# Nanobody variants against a Variovorax DUF1488 domain-containing protein

Target, a DUF1488 domain-containing protein from Variovorax: MDFEGIYCFDTATVRFAIYPDGRDGARIIAQISEETLHDVFGTRNLGDRLLDTCKTHFVALSAAALRCHRANPKAPICLTIDDFSPRALPRSANDHDATSGAPVAA

Starting nanobody, numbered sequentially along the chain: EVQLVESGGGLVQPGGSLTLSCAASGFTVSDARMAWYRQAPGKKRELVAGINPKGGTAYMDSVKGRFTISRDNAKNSVYLQMNSLRAEDTAVYYCARLRGGGGLGPRKTHWGQGTLVTVSS

Modelled complex:
């Protein structure tokens, strides 16, 4: 599933889509702030270039957004650093502040 | 007093180029979220491009690859280089200093007077 998202300059957020039931199912919108992307993924990207960060880490983003959606299907999905903590995700033992950070194959 | 003065608008043929300038006073542009907006007759004002204090930029999809926002801190000015202009780019273009979003920064968005860009098809 390819990343579908935009950077919203006026709110400093990326808004992106997930498809919990596959491409033919519901399209759910999640958002994540520029600050949170920086804190979670350590990116040096700014502005529109944050979309590249989101593409690289889409597995982690979609997993976090899906967990939020399933926990509260009617609430807006606004990801924070806590959605990427060790308690929120299955992870390796090497990094407590981000999902694995492993490159997603292009 | 915050002031934003746009210039550089005019009539241009499709495929042509223009550079818009925004001279700012009353604040330092490198500390601000600065943006260009545009408004065509009967349409809502829309964000065209923005630049933040860290130098990050953003563009609306229809202008990506054609428009470039920049700033010159020594002149306290923001620019919009517009290339490959199309008829749908016809609008009044406004320079803006965006309100702060969560504590620090300006309490309101400040707008310039606007400069008209007409792209004749």

Nothing here is measured at the bench: the structures and the effect of each replacement are computed predictions.

1. The first variant is p.Thr57Tyr, in the binder's CDR2, where Thr57 makes a main-chain hydrogen bond to the backbone of target Asp48. Predicted affinity falls steeply relative to the starting design, which remains the current lead. The variant cannot be placed reliably on the target. Tyrosine has the same backbone groups, so that bond alone does not explain the loss.

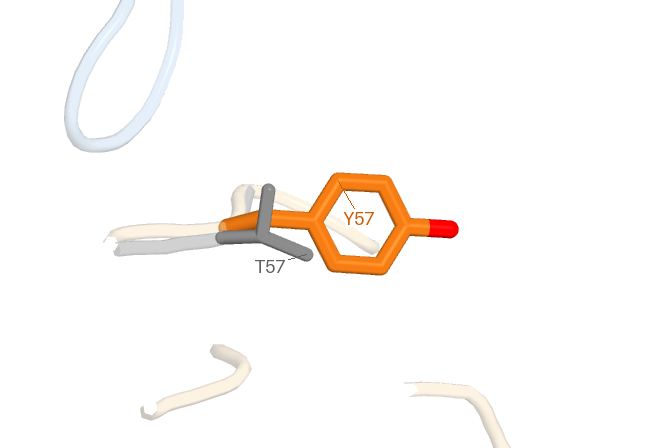
Close-up of p.Thr57Tyr, with the old side chain gray and the new one orange; target residues, blue when shown, are too distant to appear here. Here and below, any dashes link polar atoms that lie close in one sampled model; the text goes by what most predictions agree on, which may be fewer bonds.

2. Next is p.Gly50Thr, at a CDR2 glycine that just grazes target Phe9. The replacement greatly reduces predicted affinity and is dropped. No dependable binding mode emerges, possibly because a branched side chain takes up room that the phenyl ring needs.

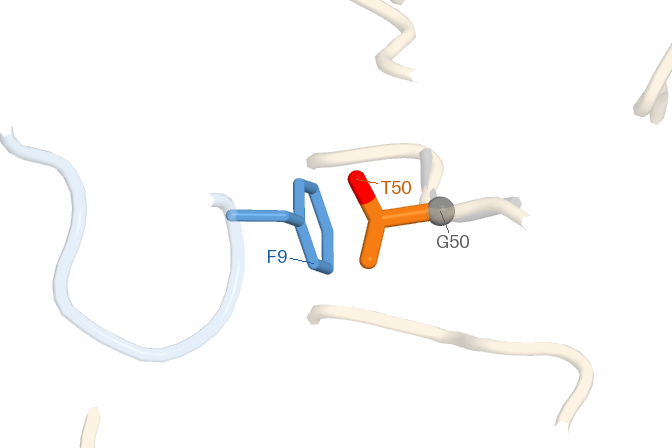
The p.Gly50Thr replacement with target Phe9.

3. This variant combines p.Gly56Ile, p.Thr57His and p.Tyr59Arg in CDR2. Gly56 brushes target Phe9, Leu46 and Gly47, while the backbones of the other two hydrogen-bond to target Asp48. The computed effect is strongly unfavorable for binding, and the current lead stands. The complex becomes uncertain. The replacements may distort a stretch whose main chain lies against the target, but none can be singled out.

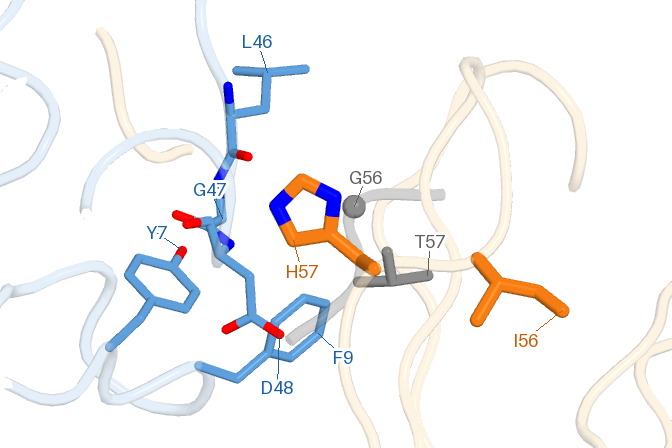
The p.Thr57His and p.Gly56Ile replacements with target Tyr7, Phe9, Leu46, Gly47 and Asp48.

4. With p.Tyr59Asn, the only change is to the tyrosine whose backbone bonds to target Asp48. Incorporating it is expected to cut affinity sharply, so Tyr59 stays. There is no trustworthy arrangement to inspect. The ring may help hold the main chain in position, although the contacts do not show this.

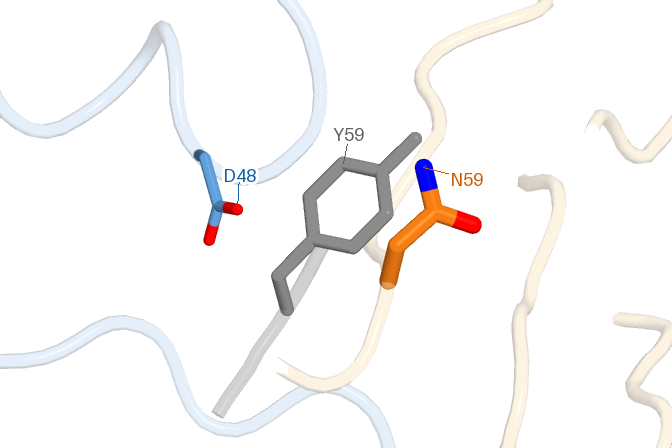
The p.Tyr59Asn replacement with target Asp48.

5. In CDR3, p.Gly100Ile replaces a glycine that has no persistent contact with the target. Modelled affinity rises greatly, and this variant becomes the current lead. Ile100 rests against target Thr11. In CDR1, binder Arg33, which starts out lying against target Phe9 and bonding to the backbone of Phe9 and Asp10, gains a hydrogen bond to target Tyr7, packing against Ala12 and a salt bridge with Glu34. Isoleucine plausibly covers the nonpolar part of Thr11 and settles the binder where its arginine can engage more fully.

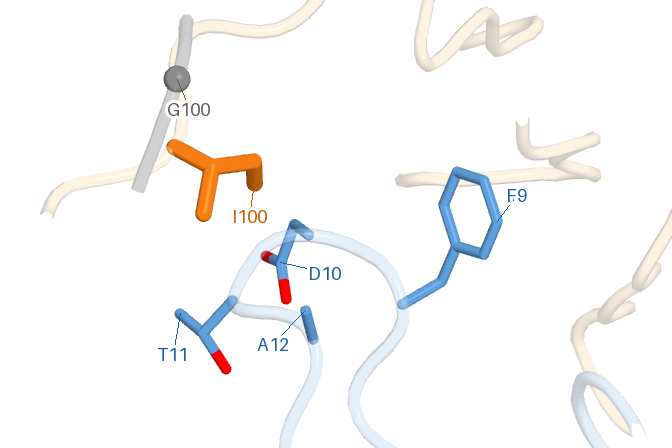
The p.Gly100Ile replacement with target Phe9, Asp10, Thr11 and Ala12.

6. Further along CDR3, p.Leu104Gly removes a side chain with no regular partner on the target. The replacement is about neutral for predicted affinity and is not carried forward. Glycine finds no partner either, and binder Arg33 loses its hydrogen bond to target Tyr7. Neither the leucine nor that bond seems to contribute much.

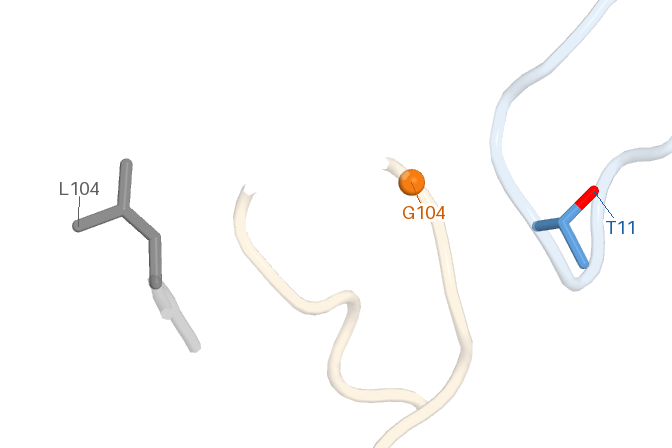
The p.Leu104Gly replacement with target Thr11.

7. Back in CDR2, p.Lys54Phe, p.Gly56Asn and p.Ala58Arg come together. Lys54 leans on target Leu46, Gly56 skims target Phe9, Leu46 and Gly47, and Ala58 fits against target Tyr7 and Phe9. The predicted effect on binding is highly unfavorable, leaving the current lead in place. The binder has no well-defined position. Putting arginine where a methyl group meets aromatic rings could cause crowding, but the other replacements may matter as much.

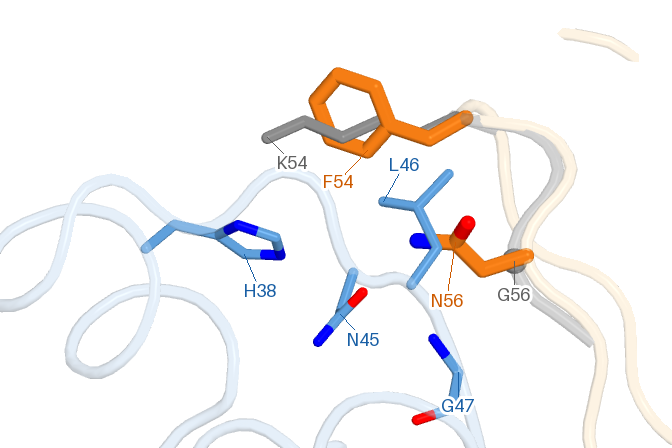
The p.Lys54Phe and p.Gly56Asn replacements with target His38, Asn45, Leu46 and Gly47.

8. Here p.Thr57Ala accompanies p.Leu98Tyr and p.Ile100Val. Thr57 makes the backbone bond to target Asp48, while in CDR3 Leu98 lies against target Phe9 and Asp10, and Ile100 against target Thr11. Incorporating the set is predicted to lower affinity greatly, and it is discarded. No convincing complex forms in the prediction. Tyrosine may be too large or valine too short, and the effect of alanine cannot be separated from theirs.

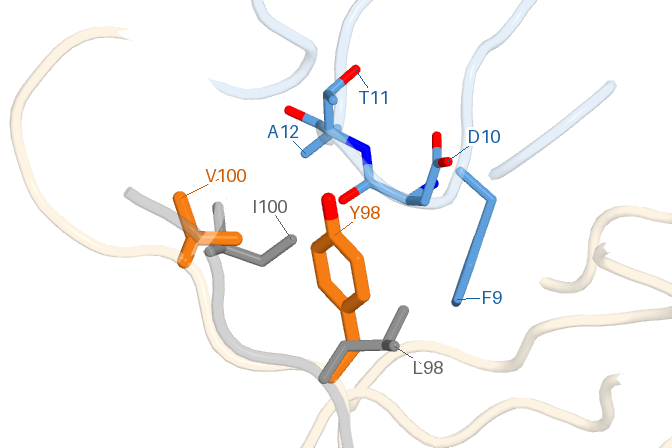
The p.Ile100Val and p.Leu98Tyr replacements with target Phe9, Asp10, Thr11 and Ala12.

9. The replacements p.Arg99Ile, p.Arg107Lys and p.Lys108Glu alter three basic CDR3 residues. Arg99 only brushes target Asp10, and the others make no lasting contact. Predicted affinity rises, and the variant becomes the current lead with all three included. None of the new side chains engages the target consistently, but binder Pro106 now rests on target Asp10, while the bond from binder Arg33 to target Tyr7 disappears. Less positive charge may let the loop settle differently, though no single replacement can take the credit.

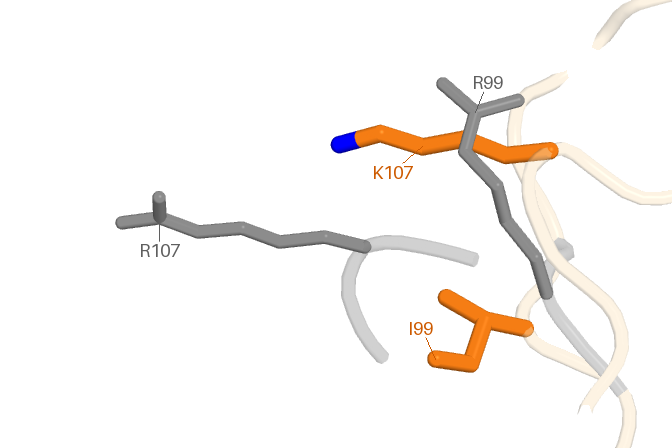
The p.Arg99Ile and p.Arg107Lys replacements, with no target residue near enough to draw.

10. This variant spans all three CDRs with p.Arg33Leu, p.Gly50Phe and p.Ile100Tyr. Arg33 bonds to the backbone of target Phe9, contacts Phe9 and Ala12, and pairs with Glu34. Gly50 grazes target Phe9, and Ile100 now covers target Thr11 and Ala12. The modelled effect is very unfavorable for binding, so the current lead is kept. The placement is too uncertain to read. Leucine cannot supply arginine's polar interactions, and either new ring could clash, so several causes are possible.

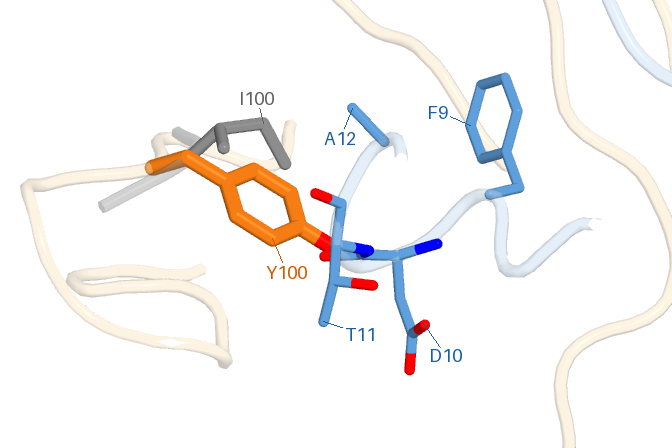
The p.Ile100Tyr replacement with target Phe9, Asp10, Thr11 and Ala12.

11. In CDR2, p.Asn52Ser shortens a side chain that sits against target Phe9. Incorporating it is expected to leave affinity about the same, and Asn52 is retained. Serine hardly reaches Phe9, while binder Arg33 recovers its hydrogen bond to target Tyr7. Either these changes offset each other or both are minor.

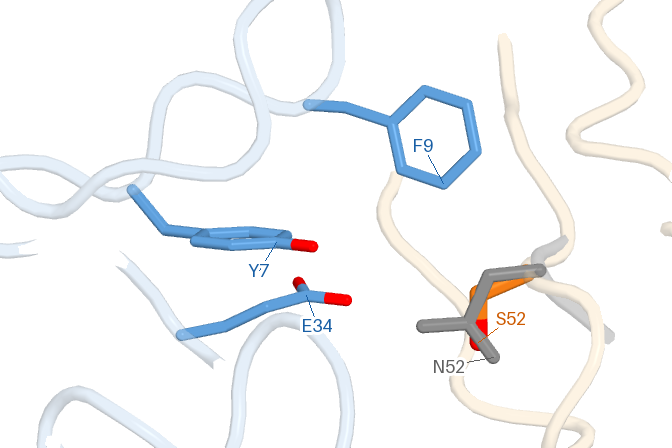
The p.Asn52Ser replacement with target Tyr7, Phe9 and Glu34.

12. Now p.Leu98Tyr appears alone, at the leucine contacting target Phe9 and Asp10. Computed affinity falls far below that of the current lead, which is unchanged. The variant has no reliable docking position, probably because a longer, rigid ring does not fit where leucine does. This replacement could account for the loss in variant 8, though that does not clear the other two made there.

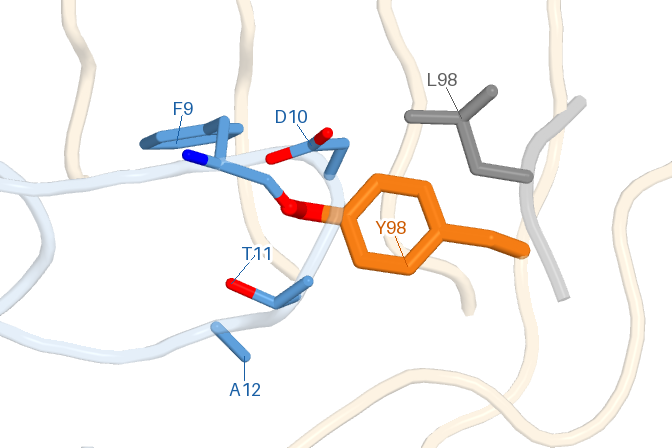
The p.Leu98Tyr replacement with target Phe9, Asp10, Thr11 and Ala12.

13. In CDR1, p.Asp31Thr removes a negative charge from a position with no sustained target contact. The replacement is essentially neutral for predicted affinity and is not adopted. Threonine also stays clear of the target, which likely explains the indifference.

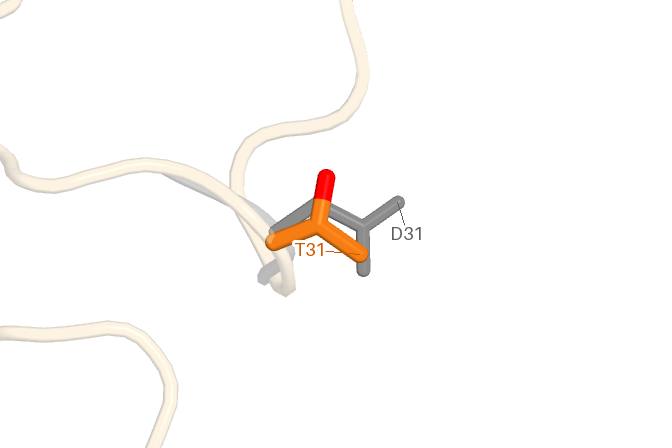
The p.Asp31Thr replacement, with no target residue within drawing range.

14. With p.Gly56Leu, a hydrophobic side chain goes onto the glycine that lightly touches target Phe9, Leu46 and Gly47. The predicted effect is strongly unfavorable for binding, and Gly56 stays. Leu56 does pack against target Tyr7, Leu46 and Gly47, and binder Leu104 reaches target Cys78. However, binder Thr57 and Tyr59 lose their backbone bonds to target Asp48, and binder Ala58 comes off target Tyr7. The leucine seems to act as a wedge, gaining nonpolar contact at the cost of the close approach of CDR2.

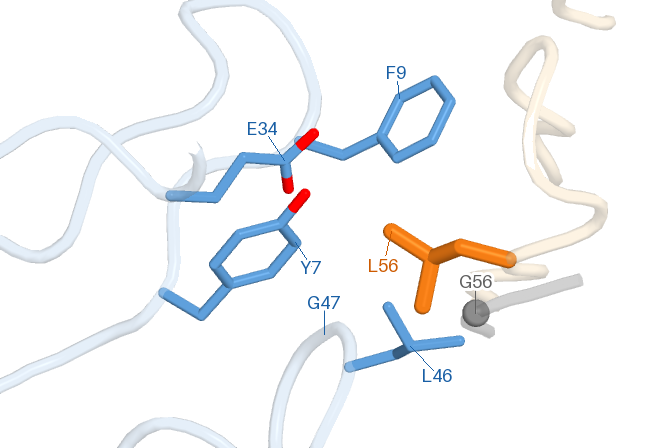
The p.Gly56Leu replacement with target Tyr7, Phe9, Glu34, Leu46 and Gly47.

15. The p.Gly50Asp variant returns to the glycine at the edge of target Phe9. Incorporating aspartate is predicted to reduce affinity severely, and the current lead holds. Again no credible binding mode appears. Burying a carboxylate could be costly, but since uncharged threonine also fares badly, lack of space is the simpler inference.

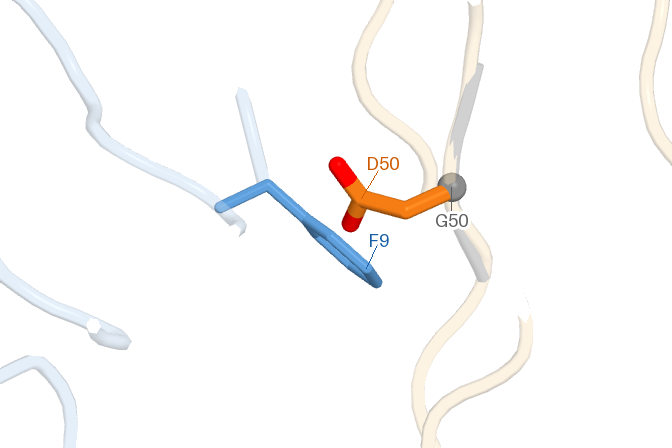
The p.Gly50Asp replacement with target Phe9.

16. In p.Lys54Gln, a neutral amide replaces the charged group of the lysine lying against target Leu46. Predicted affinity stays about level, and the current lead keeps Lys54. Glutamine maintains the Leu46 contact, suggesting that the aliphatic stem matters more here than the charge.

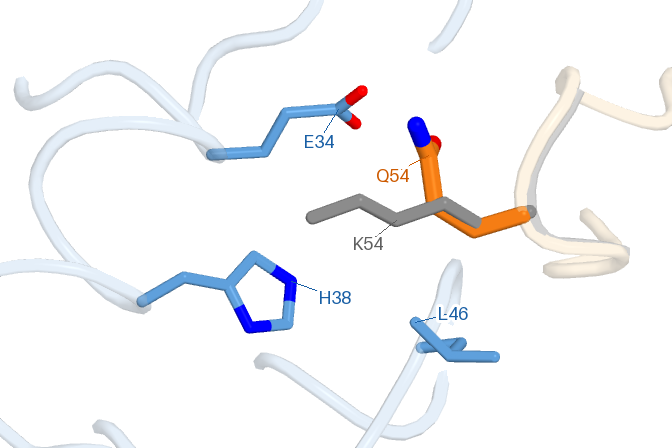
The p.Lys54Gln replacement with target Glu34, His38 and Leu46.

The best design overall is variant 9, carrying p.Arg99Ile, p.Gly100Ile, p.Arg107Lys and p.Lys108Glu. It is predicted to bind far better than the starting nanobody, and its interface is modelled with confidence.

Final sequence: EVQLVESGGGLVQPGGSLTLSCAASGFTVSDARMAWYRQAPGKKRELVAGINPKGGTAYMDSVKGRFTISRDNAKNSVYLQMNSLRAEDTAVYYCARLIIGGGLGPKETHWGQGTLVTVSS

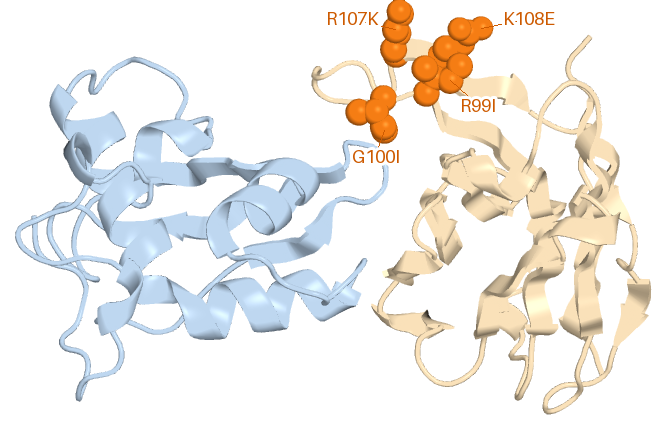
The whole final complex, with the target pale blue, the binder pale orange and the side chains that differ from the start as orange spheres.

The predictions favor a binder that surrounds target Phe9 without crowding it, here using Arg33, framework Leu47, Asn52, Ala58 and Leu98. Binder position 98 prefers leucine to tyrosine, and position 50 does best as glycine. Arginine at 33 appears well suited to reaching both the Phe9 backbone and target Glu34, as does a small side chain at 58 to fitting against target Tyr7, although neither position is varied alone.

They also favor keeping the CDR2 main chain close to target Asp48, with binder Gly56, Thr57 and Tyr59 intact. Bulk at 56 or 57 and asparagine at 59 are best avoided: even a residue that makes contact through its backbone may not be free to change.

The clearest predicted gain comes from isoleucine at binder position 100, a branched hydrophobic side chain over target Thr11 and Ala12. A less basic CDR3, with Pro106 against target Asp10, accompanies a further gain. Serine at binder position 52, glutamine at 54, threonine at 31 and glycine at 104 are each tolerated, with no clear predicted benefit.